# Side chains at the interface of a minibinder and a HEPN-like nuclease

The target is a HEPN-like nuclease of the MAE_28990/MAE_18760 family from Actinomycetes, possibly a single domain of the full protein.

Target sequence: MAAVTDDEFETLLDEEMGWRRIELQALATRLQSEANTNPTSPIARALTRSMSTLLYAHWEGYCKAVFEAYMKLILKRKPLVCDAADSLAVAHIQQLLRRIESGDSAATDSLLSMVRGKSSERIRLNSEKIVDTKSNLRYRVLSDIMRSLNIPIDEFELKRNLIDVQLCDARNEIAHGRASFPPANEVLALHINVVEMMESMRDLSIGQVRTKRYSWQA

Starting sequence of the 69-residue minibinder: GKAELRVMIRRNSEQIIALQVYIKDLQDDLAKMTDGGERKRTQDLINALKGLLAEVQGKKAAVQEALAQ

Backbone model:
């Protein structure tokens, strides 16, 4: 069930964070123990590759959960297009133009109404097209989603290399079966950074809901 | 009152966004067109929409000024 209130949204984001943090911490604890004994042992290497893959999975999974919950909250509240943030209004109108290309006369009427300043339309969007991590959540993909949702990406600009290289590229190398062995200490540091990024995403998204950043800004 | 002026600004802003997105879409279409008649009709529509855009932008600015007083 999609969250409707600010408190329900916050609870959902906390629930998604909790189980992910617990899983990651359990693996990080075991990796630390094995790395203290011998960081290049077969088990330490297997744990670092497993941890690297799960760090990506939880980063992508949490981002997707946050963006999907936020989008569902917006669509449930059904703001008028004129009351919505510019990025949402643009997306709505772009959807109308695609419908016009396919011969939908109701979409033509809707666009003309907006051009004439007489529209009473509410935001209607395909959340799956806006929230699309492409199963490869590079910084550029993350940025495109956040821009569409009117969420500032400033907190993540310095994390571009971490996202693209340490998370995405590392996961892709391991998933393709390549002999990629990141050092245990780097993966343990990556764990700390990923948890901090997920916490930033949580706090930022709660702030977006509380301050209604999906609404029109003067 | 001021509440009415704020509603006008929101509607003008929606109108401006709709015009900007539509003009951009038409400009992209024009770049792909080769038929001279179709190109002229498309350019004429773009020009008309740009005129309306300028008018609405002026109306919005006037309402914003009135709200500030």
């Amino acid at each position: 069930m999609a969250a409707v209130t600010d408190d329900e949204f916050e609870t959902l984001l906390d629930e998604e964070m909790g189980w992910r943090r617990i899983e990651l911490q359990a693996l990080a604890t075991r990796l630390q123990s094995e790395a203290n004994t011998n960081p290049t042992s077969p088990i330490a290497r297997a744990l670092t590759r497993s941890m690297s893959t799960l760090l990506y999975a939880h980063w992508e999974g949490y981002c997707k959960a946050v963006f999907e919950a936020y989008m569902k909250l917006i669509l449930k509240r059904k703001p008028l297009v004129c009351d919505a943030a510019d990025s949402l209004a643009v997306a709505h109108i772009q959807q109308l133009l695609r419908r016009i290309e396919s011969g939908d006369s109701a979409a033509t009427d809707s666009l003309l109404s907006m051009v004439r300043g007489k529209s009473s339309e509410r935001i209607r969007l395909n959340s799956e097209k806006i929230v699309d991590t492409k199963s490869n959540l590079r910084y550029r993909v993350l940025s495109d989603i956040m821009r569409s949702l009117n969420i500032p990406i400033d907190e993540f600009e310095l994390k571009r290399n971490l996202i693209d290289v340490q998370l995405c590229d590392a996961r892709n190398e391991i998933a393709h079966g390549r002999a990629s062995f990141p050092p245990a200490n780097e993966v343990l540091a990556l764990h700390i950074n990923v948890v901090e990024m997920m916490e930033s995403m949580r706090d930022l998204s709660i702030g977006q809901v509380r301050t209604k950043r999906y609404s029109w800004q003067a | 009152g001021k509440a009415e002026l704020r509603v006008m600004i929101r509607r003008n802003s929606e109108q401006i966004i709709a015009l900007q997105v539509y003009i951009k879409d038409l400009q992209d279409d024009l770049a792909k067109m080769t038929d001279g008649g179709e190109r002229k009709r498309t350019q004429d529509l773009i020009n008309a929409l740009k005129g309306l855009l300028a008018e609405v932008q002026g109306k919005k600015a006037a309402v914003q000024e009135a709200l500030a007083q």

The site on the target is largely helical, with a hydrophobic surface formed by Ala89, Val90, Ile93, Leu97, Leu111, Met114 and Val115. Loops contribute Val81, Cys82, Gly117, Ser119 and Trp216, and the site's acidic residues are Asp83, Asp86 and Glu101. The binder meets this surface mainly through its first helix.

All structures and outcomes here are computed predictions, and none has been checked by experiment. Each mutant is made from the best design so far and compared with it.

## The target's loops and the surface around Val115

With S13F, the binder is predicted to bind the target less readily. Its Ser13 rests against the target's Trp216, and the mutant cannot be placed reliably on the target. A phenyl ring may be too bulky for the space that serine occupies, so Ser13 stays.

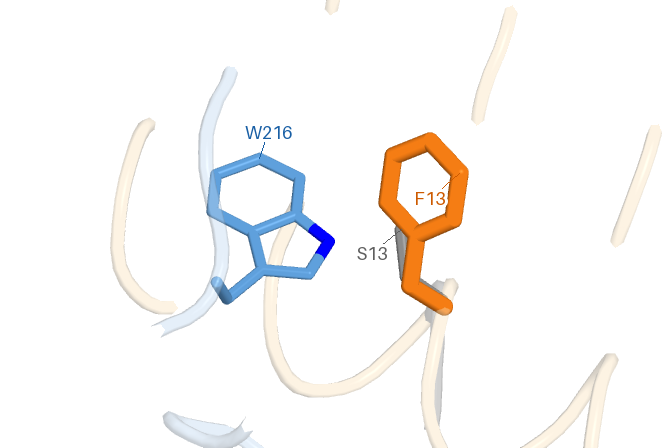
S13F beside the target's Trp216, with the old side chain in gray, the new one in orange and the target in blue. Dashes in these pictures mark polar contacts in a single prediction; the description keeps to bonds found in a majority of the models.

With R11N, predicted binding goes down sharply. The binder's Arg11 donates a hydrogen bond to the backbone of the target's Ser119, which the much shorter asparagine probably cannot reach. That remains an inference, since the mutant yields no dependable complex. Arg11 is kept.

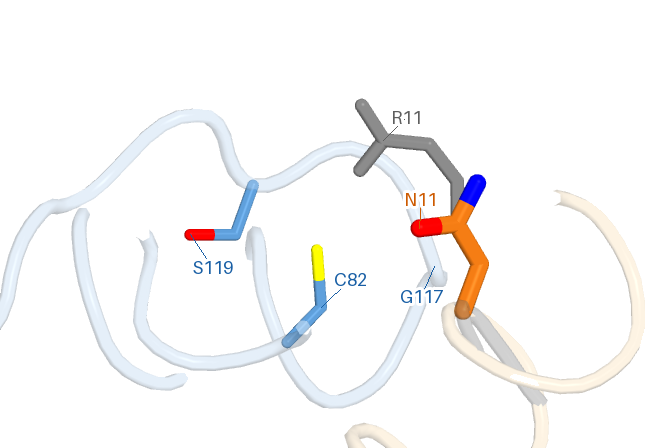
R11N laid onto the earlier design's pose, near the target's Cys82, Gly117 and Ser119.

The L52I mutant is expected to associate less readily than the best design so far. Leu52, on the binder's second helix, only grazes the target's Val115. Isoleucine moves the side-chain branch closer to the backbone, and the mutant's position on the target becomes uncertain. So faint a contact does not explain the loss.

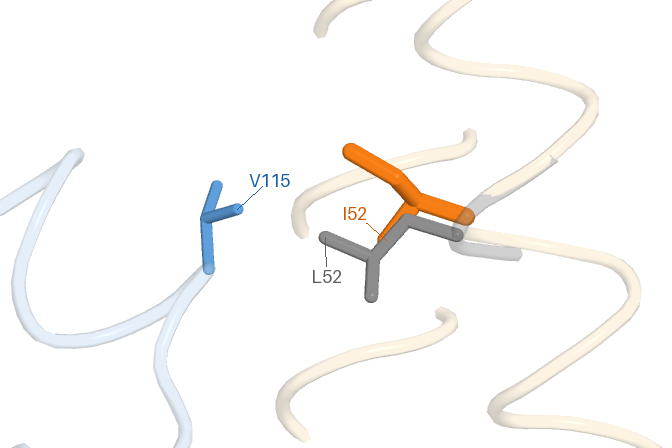
L52I beside the target's Val115.

For E14R, modelled binding is much lower. The binder's Glu14 lies against the target's Val81 and Cys82, whereas the mutant has no well-defined placement. A longer, positively charged side chain may fit poorly against these nonpolar loop residues.

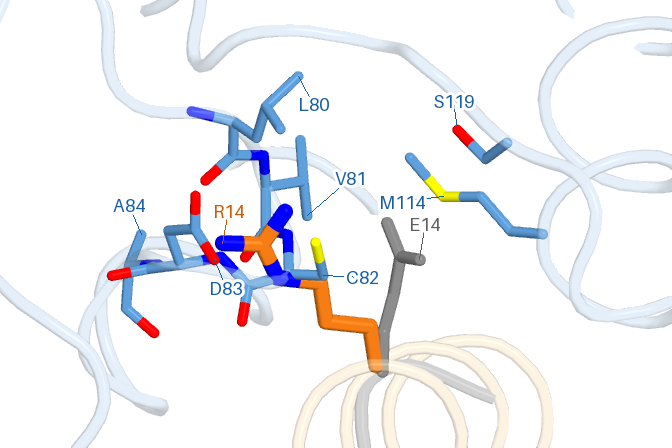
E14R laid onto the earlier design's pose, with target residues including Val81, Cys82, Asp83 and Met114.

L52F sends predicted binding steeply downward. An aromatic ring replaces the binder leucine that brushes the target's Val115, and no trustworthy complex results. As with isoleucine, the contacts offer no clear cause.

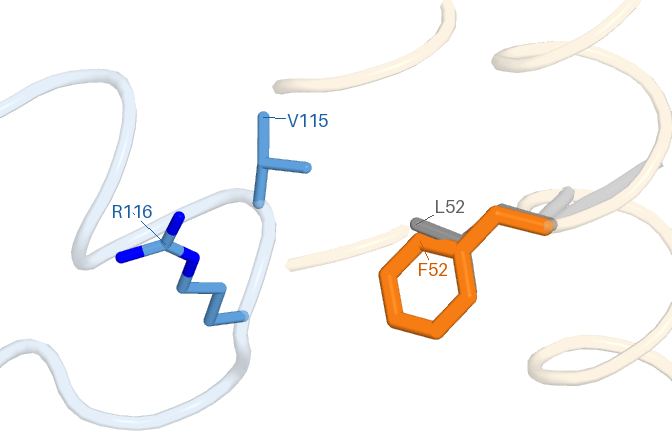
L52F laid onto the earlier design's pose, beside the target's Val115 and Arg116.

Together, R11Y, I17R and V21L are predicted to be strongly unfavorable. Beforehand, the binder's Arg11 bonds to the target's Ser119 backbone, Ile17 touches the target's Asp86, Ala89, Val90 and Ile93, and Val21 shares Val90 and Ile93. Putting a charge on that mostly hydrophobic patch could be costly, but the mutant's placement is unreliable and no single substitution can take the blame. The starting sequence remains the best design so far.

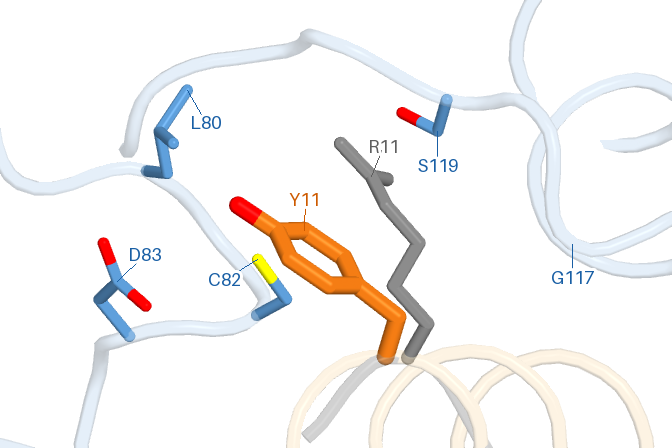
R11Y from the triple mutant, laid onto the earlier design's pose near the target's Cys82, Asp83 and Ser119.

## Along the first helix, between the target's Glu101 and Asp83

Carrying D29R, the binder is predicted to bind far more readily. Its Asp29 has no lasting contact with the target, while Arg29 forms a salt bridge with the target's Glu101. Greater reach and a complementary charge are the likely reasons for the gain. Farther along the helix, the binder's Glu14 adds a hydrogen bond to the target's Cys82 backbone and a contact with Met114. This mutant becomes the best design so far.

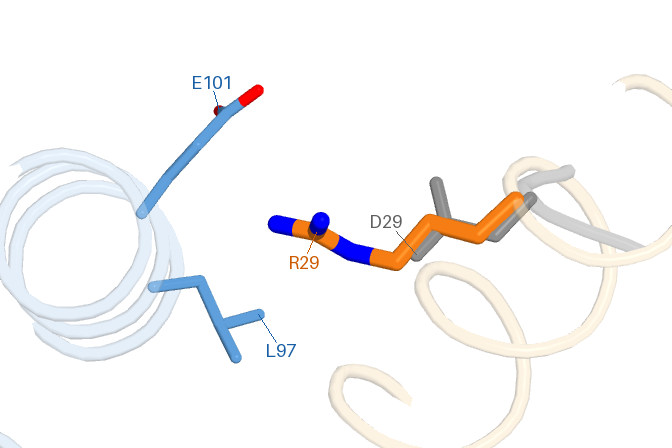
D29R with the target's Leu97 and Glu101.

When R11Y is made alone, computed binding goes down. Tyrosine leans on the target's Cys82 but gives up arginine's hydrogen bond to the Ser119 backbone. Meanwhile, the binder's Glu14 shifts its hydrogen bond from the target's Cys82 backbone to Ser119. The new contacts apparently do not repay the old ones, and Arg11 stays.

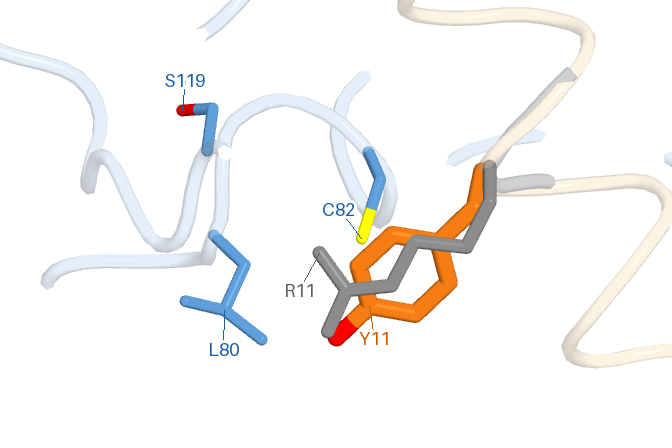
R11Y among the target's Leu80, Cys82 and Ser119.

The A18L mutant is modelled to associate far less readily than the best design so far. The binder's Ala18 sits against the target's Met114, and leucine also reaches Ile93, Leu111 and Val115. However, the binder's Gln15 and Leu19 both lose their packing against Val115. The larger side chain probably props the surfaces apart, so extra contacts at one position need not mean a better fit. Alanine is retained.

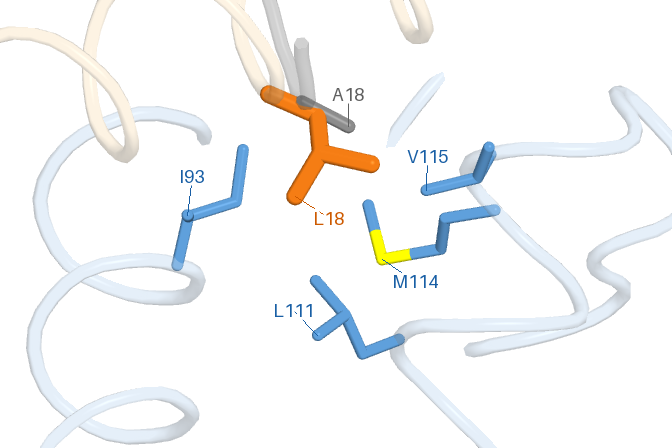
A18L with the target's Ile93, Leu111, Met114 and Val115.

For R29N, predicted binding is lower. Short, neutral asparagine loses the salt bridge to the target's Glu101 and finds no stable partner, and the binder's Glu14 slips off the target's Met114. This supports a role for arginine's charge or reach, and Arg29 remains.

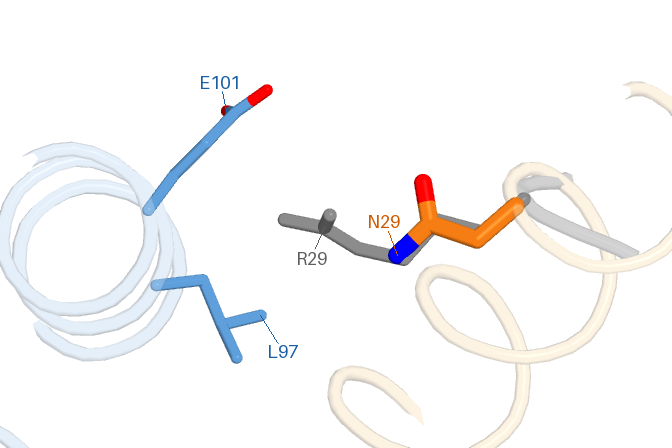
R29N near the target's Leu97 and Glu101.

R10L moves computed binding sharply downward. The binder's Arg10 both pairs with the target's Asp83 and lies against Trp216, and leucine preserves only the tryptophan contact. The binder's Glu14 also loses its bond to the target's Cys82 backbone and its contact with Met114, although the binder's Gln15 now touches the target's Arg116. Hydrophobic contact seems a poor replacement for the salt bridge, so Arg10 stays.

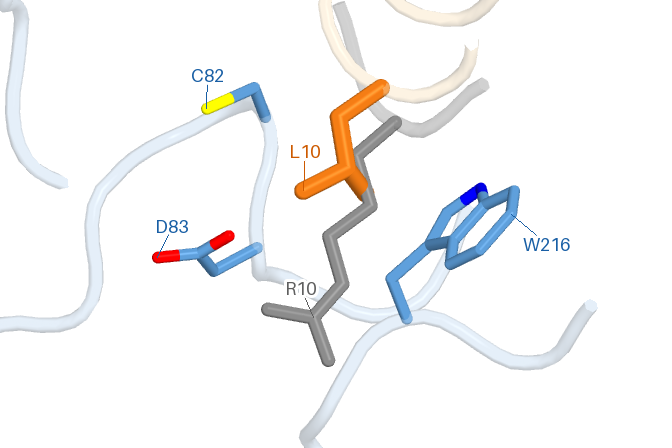
R10L with the target's Cys82, Asp83 and Trp216.

## The surface from the target's Val81 to Glu101

E14F is predicted to be favorable. Phenylalanine keeps glutamate's contacts with the target's Val81, Cys82 and Met114 and adds Ala89, at the cost of the hydrogen bond to the Cys82 backbone. The binder's Arg11 also loses its bond to the target's Ser119, and the binder's Ile17 comes away from Ala89 and Val90. A ring seems to suit these nonpolar surroundings well enough to outweigh the losses. Phe14 is carried forward alongside Arg29.

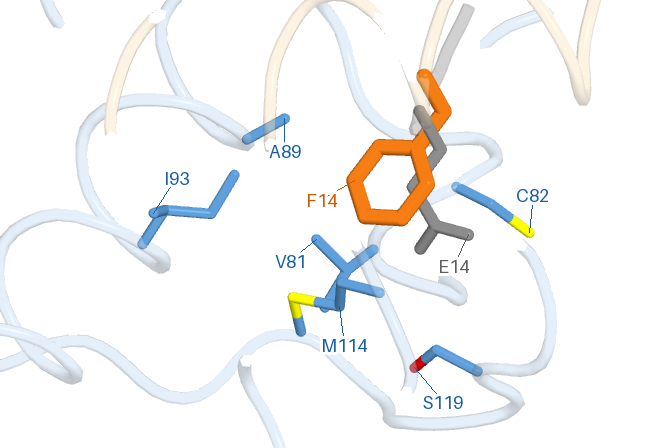
E14F among target residues including Val81, Cys82, Ala89 and Met114.

With R11D, I17L and D25H together, the binder is expected to bind more readily. Its Arg11, which by now touches the target's Cys82 and pairs with Asp83, gives way to an aspartate that only skims Cys82, while the binder's Arg10 gains contact with that cysteine. Leu17 keeps isoleucine's contact with the target's Asp86 and regains Val90.

The binder's His25 rests on the target's Leu97, as Asp25 does, but also touches Glu101 and hydrogen-bonds to it. Replacing an acid near glutamate with a hydrogen-bond donor plausibly helps, though the gain cannot be divided among the substitutions. All three enter the best design so far.

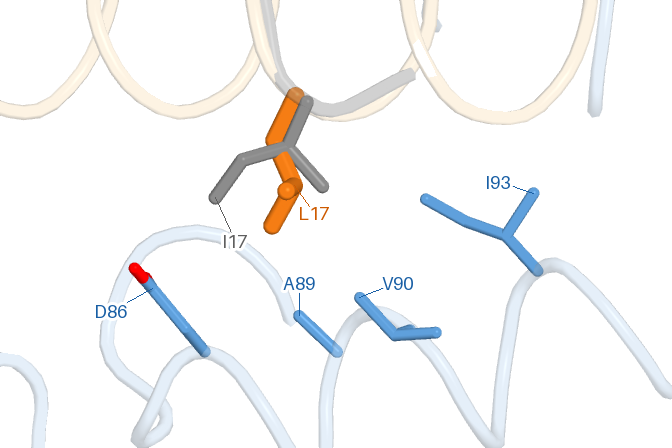
I17L from the triple mutant, with the target's Asp86, Ala89, Val90 and Ile93.

## The second helix and the target's Val115

With L52Y, predicted binding stays about where it is. Tyrosine settles against the target's Val115, which the binder's Leu52 hardly reaches. The fuller contact brings no evident benefit, and leucine is kept.

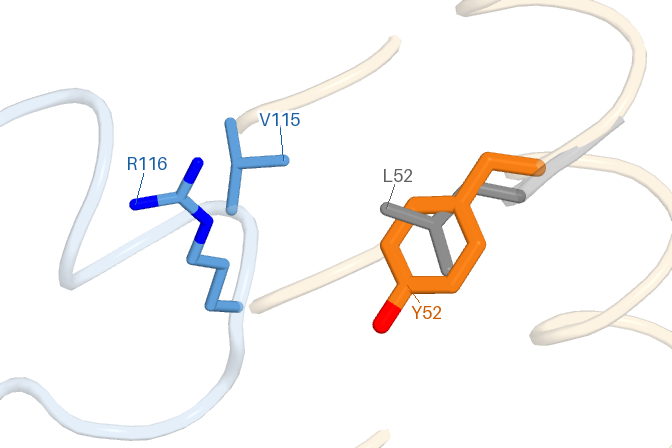
L52Y beside the target's Val115 and Arg116.

In this background, the L52F mutant is modelled to associate about as readily as the best design so far. Phenylalanine makes fuller contact with the target's Val115 than leucine does, while the binder's Gln15 stops packing there. The same substitution is very costly in the starting design, so its effect seems to depend on the rest of the interface. Leu52 stays.

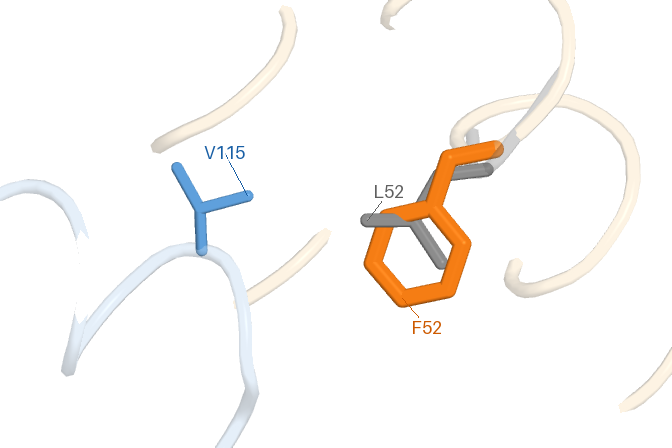
L52F beside the target's Val115.

## Around the target's Leu97 and Glu101

For H25L, computed binding is much lower. Leucine still lies against the target's Leu97 but loses histidine's packing and hydrogen bond with Glu101. This suggests that the position needs a polar partner for the glutamate as well as nonpolar contact. His25 is retained.

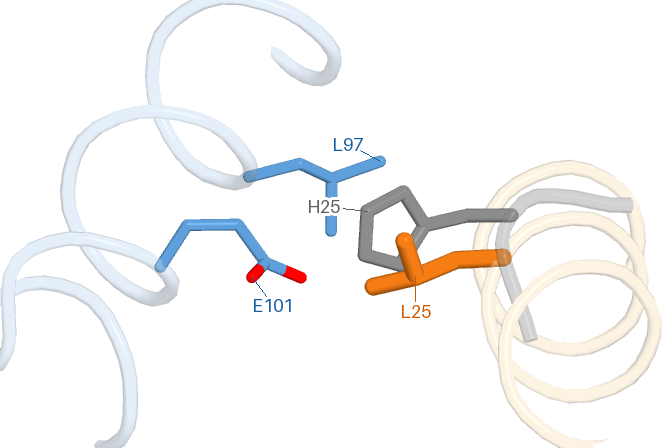
H25L with the target's Leu97 and Glu101.

R29Q moves predicted binding in neither direction to any clear degree. The salt bridge disappears, and glutamine only brushes the target's Glu101. The binder's His25, absent when asparagine is tried, may now make the bridge less important by engaging Glu101 itself, or glutamine's extra length may help. Arg29 stays.

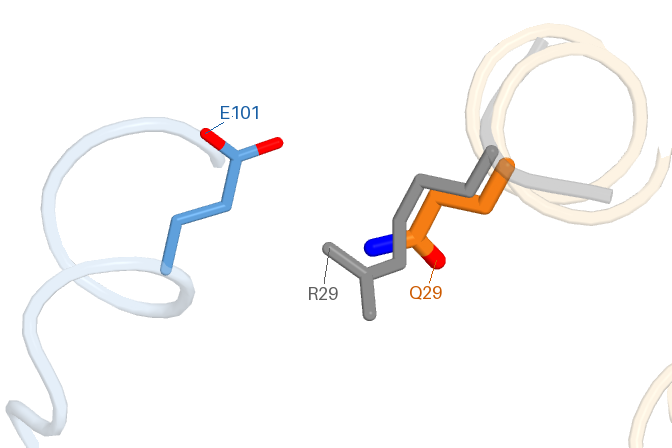
R29Q beside the target's Glu101.

## The whole interface

The best design overall carries R11D, E14F, I17L, D25H and D29R. It is predicted to bind far better than the starting design, and its interface is modelled with confidence.

Final sequence: GKAELRVMIRDNSFQILALQVYIKHLQDRLAKMTDGGERKRTQDLINALKGLLAEVQGKKAAVQEALAQ

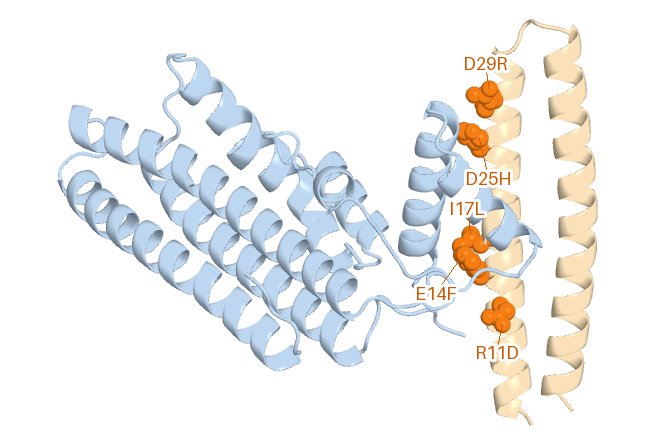
The final complex, with the target in pale blue, the binder in pale orange and side chains that differ from the start as orange spheres.

The predictions favor a binder helix with a hydrophobic middle and partners for the target's acids at both ends. At one end, they favor arginine at binder position 10 for the target's Asp83, with Ile9 and a small Ser13 against the target's Trp216. At the other, they favor a hydrogen-bonding histidine at 25 and arginine at 29 for the target's Glu101, although glutamine serves about as well at 29 in the final background.

In between, the favored binder has an aromatic ring at 14, aliphatic side chains at 17 and 21, and a small alanine at 18. Its Gln15 and Leu19 meet the target's Val115, and its Tyr22 covers the target's Leu97 and Leu111. The predictions argue against bulk at binder positions 13 and 18, arginine at 14, and leucine at 10 or 25. Positions 11 and 52 depend on context: replacing Arg11 is costly while it bonds to the target's Ser119, and nothing tried at 52 improves on leucine.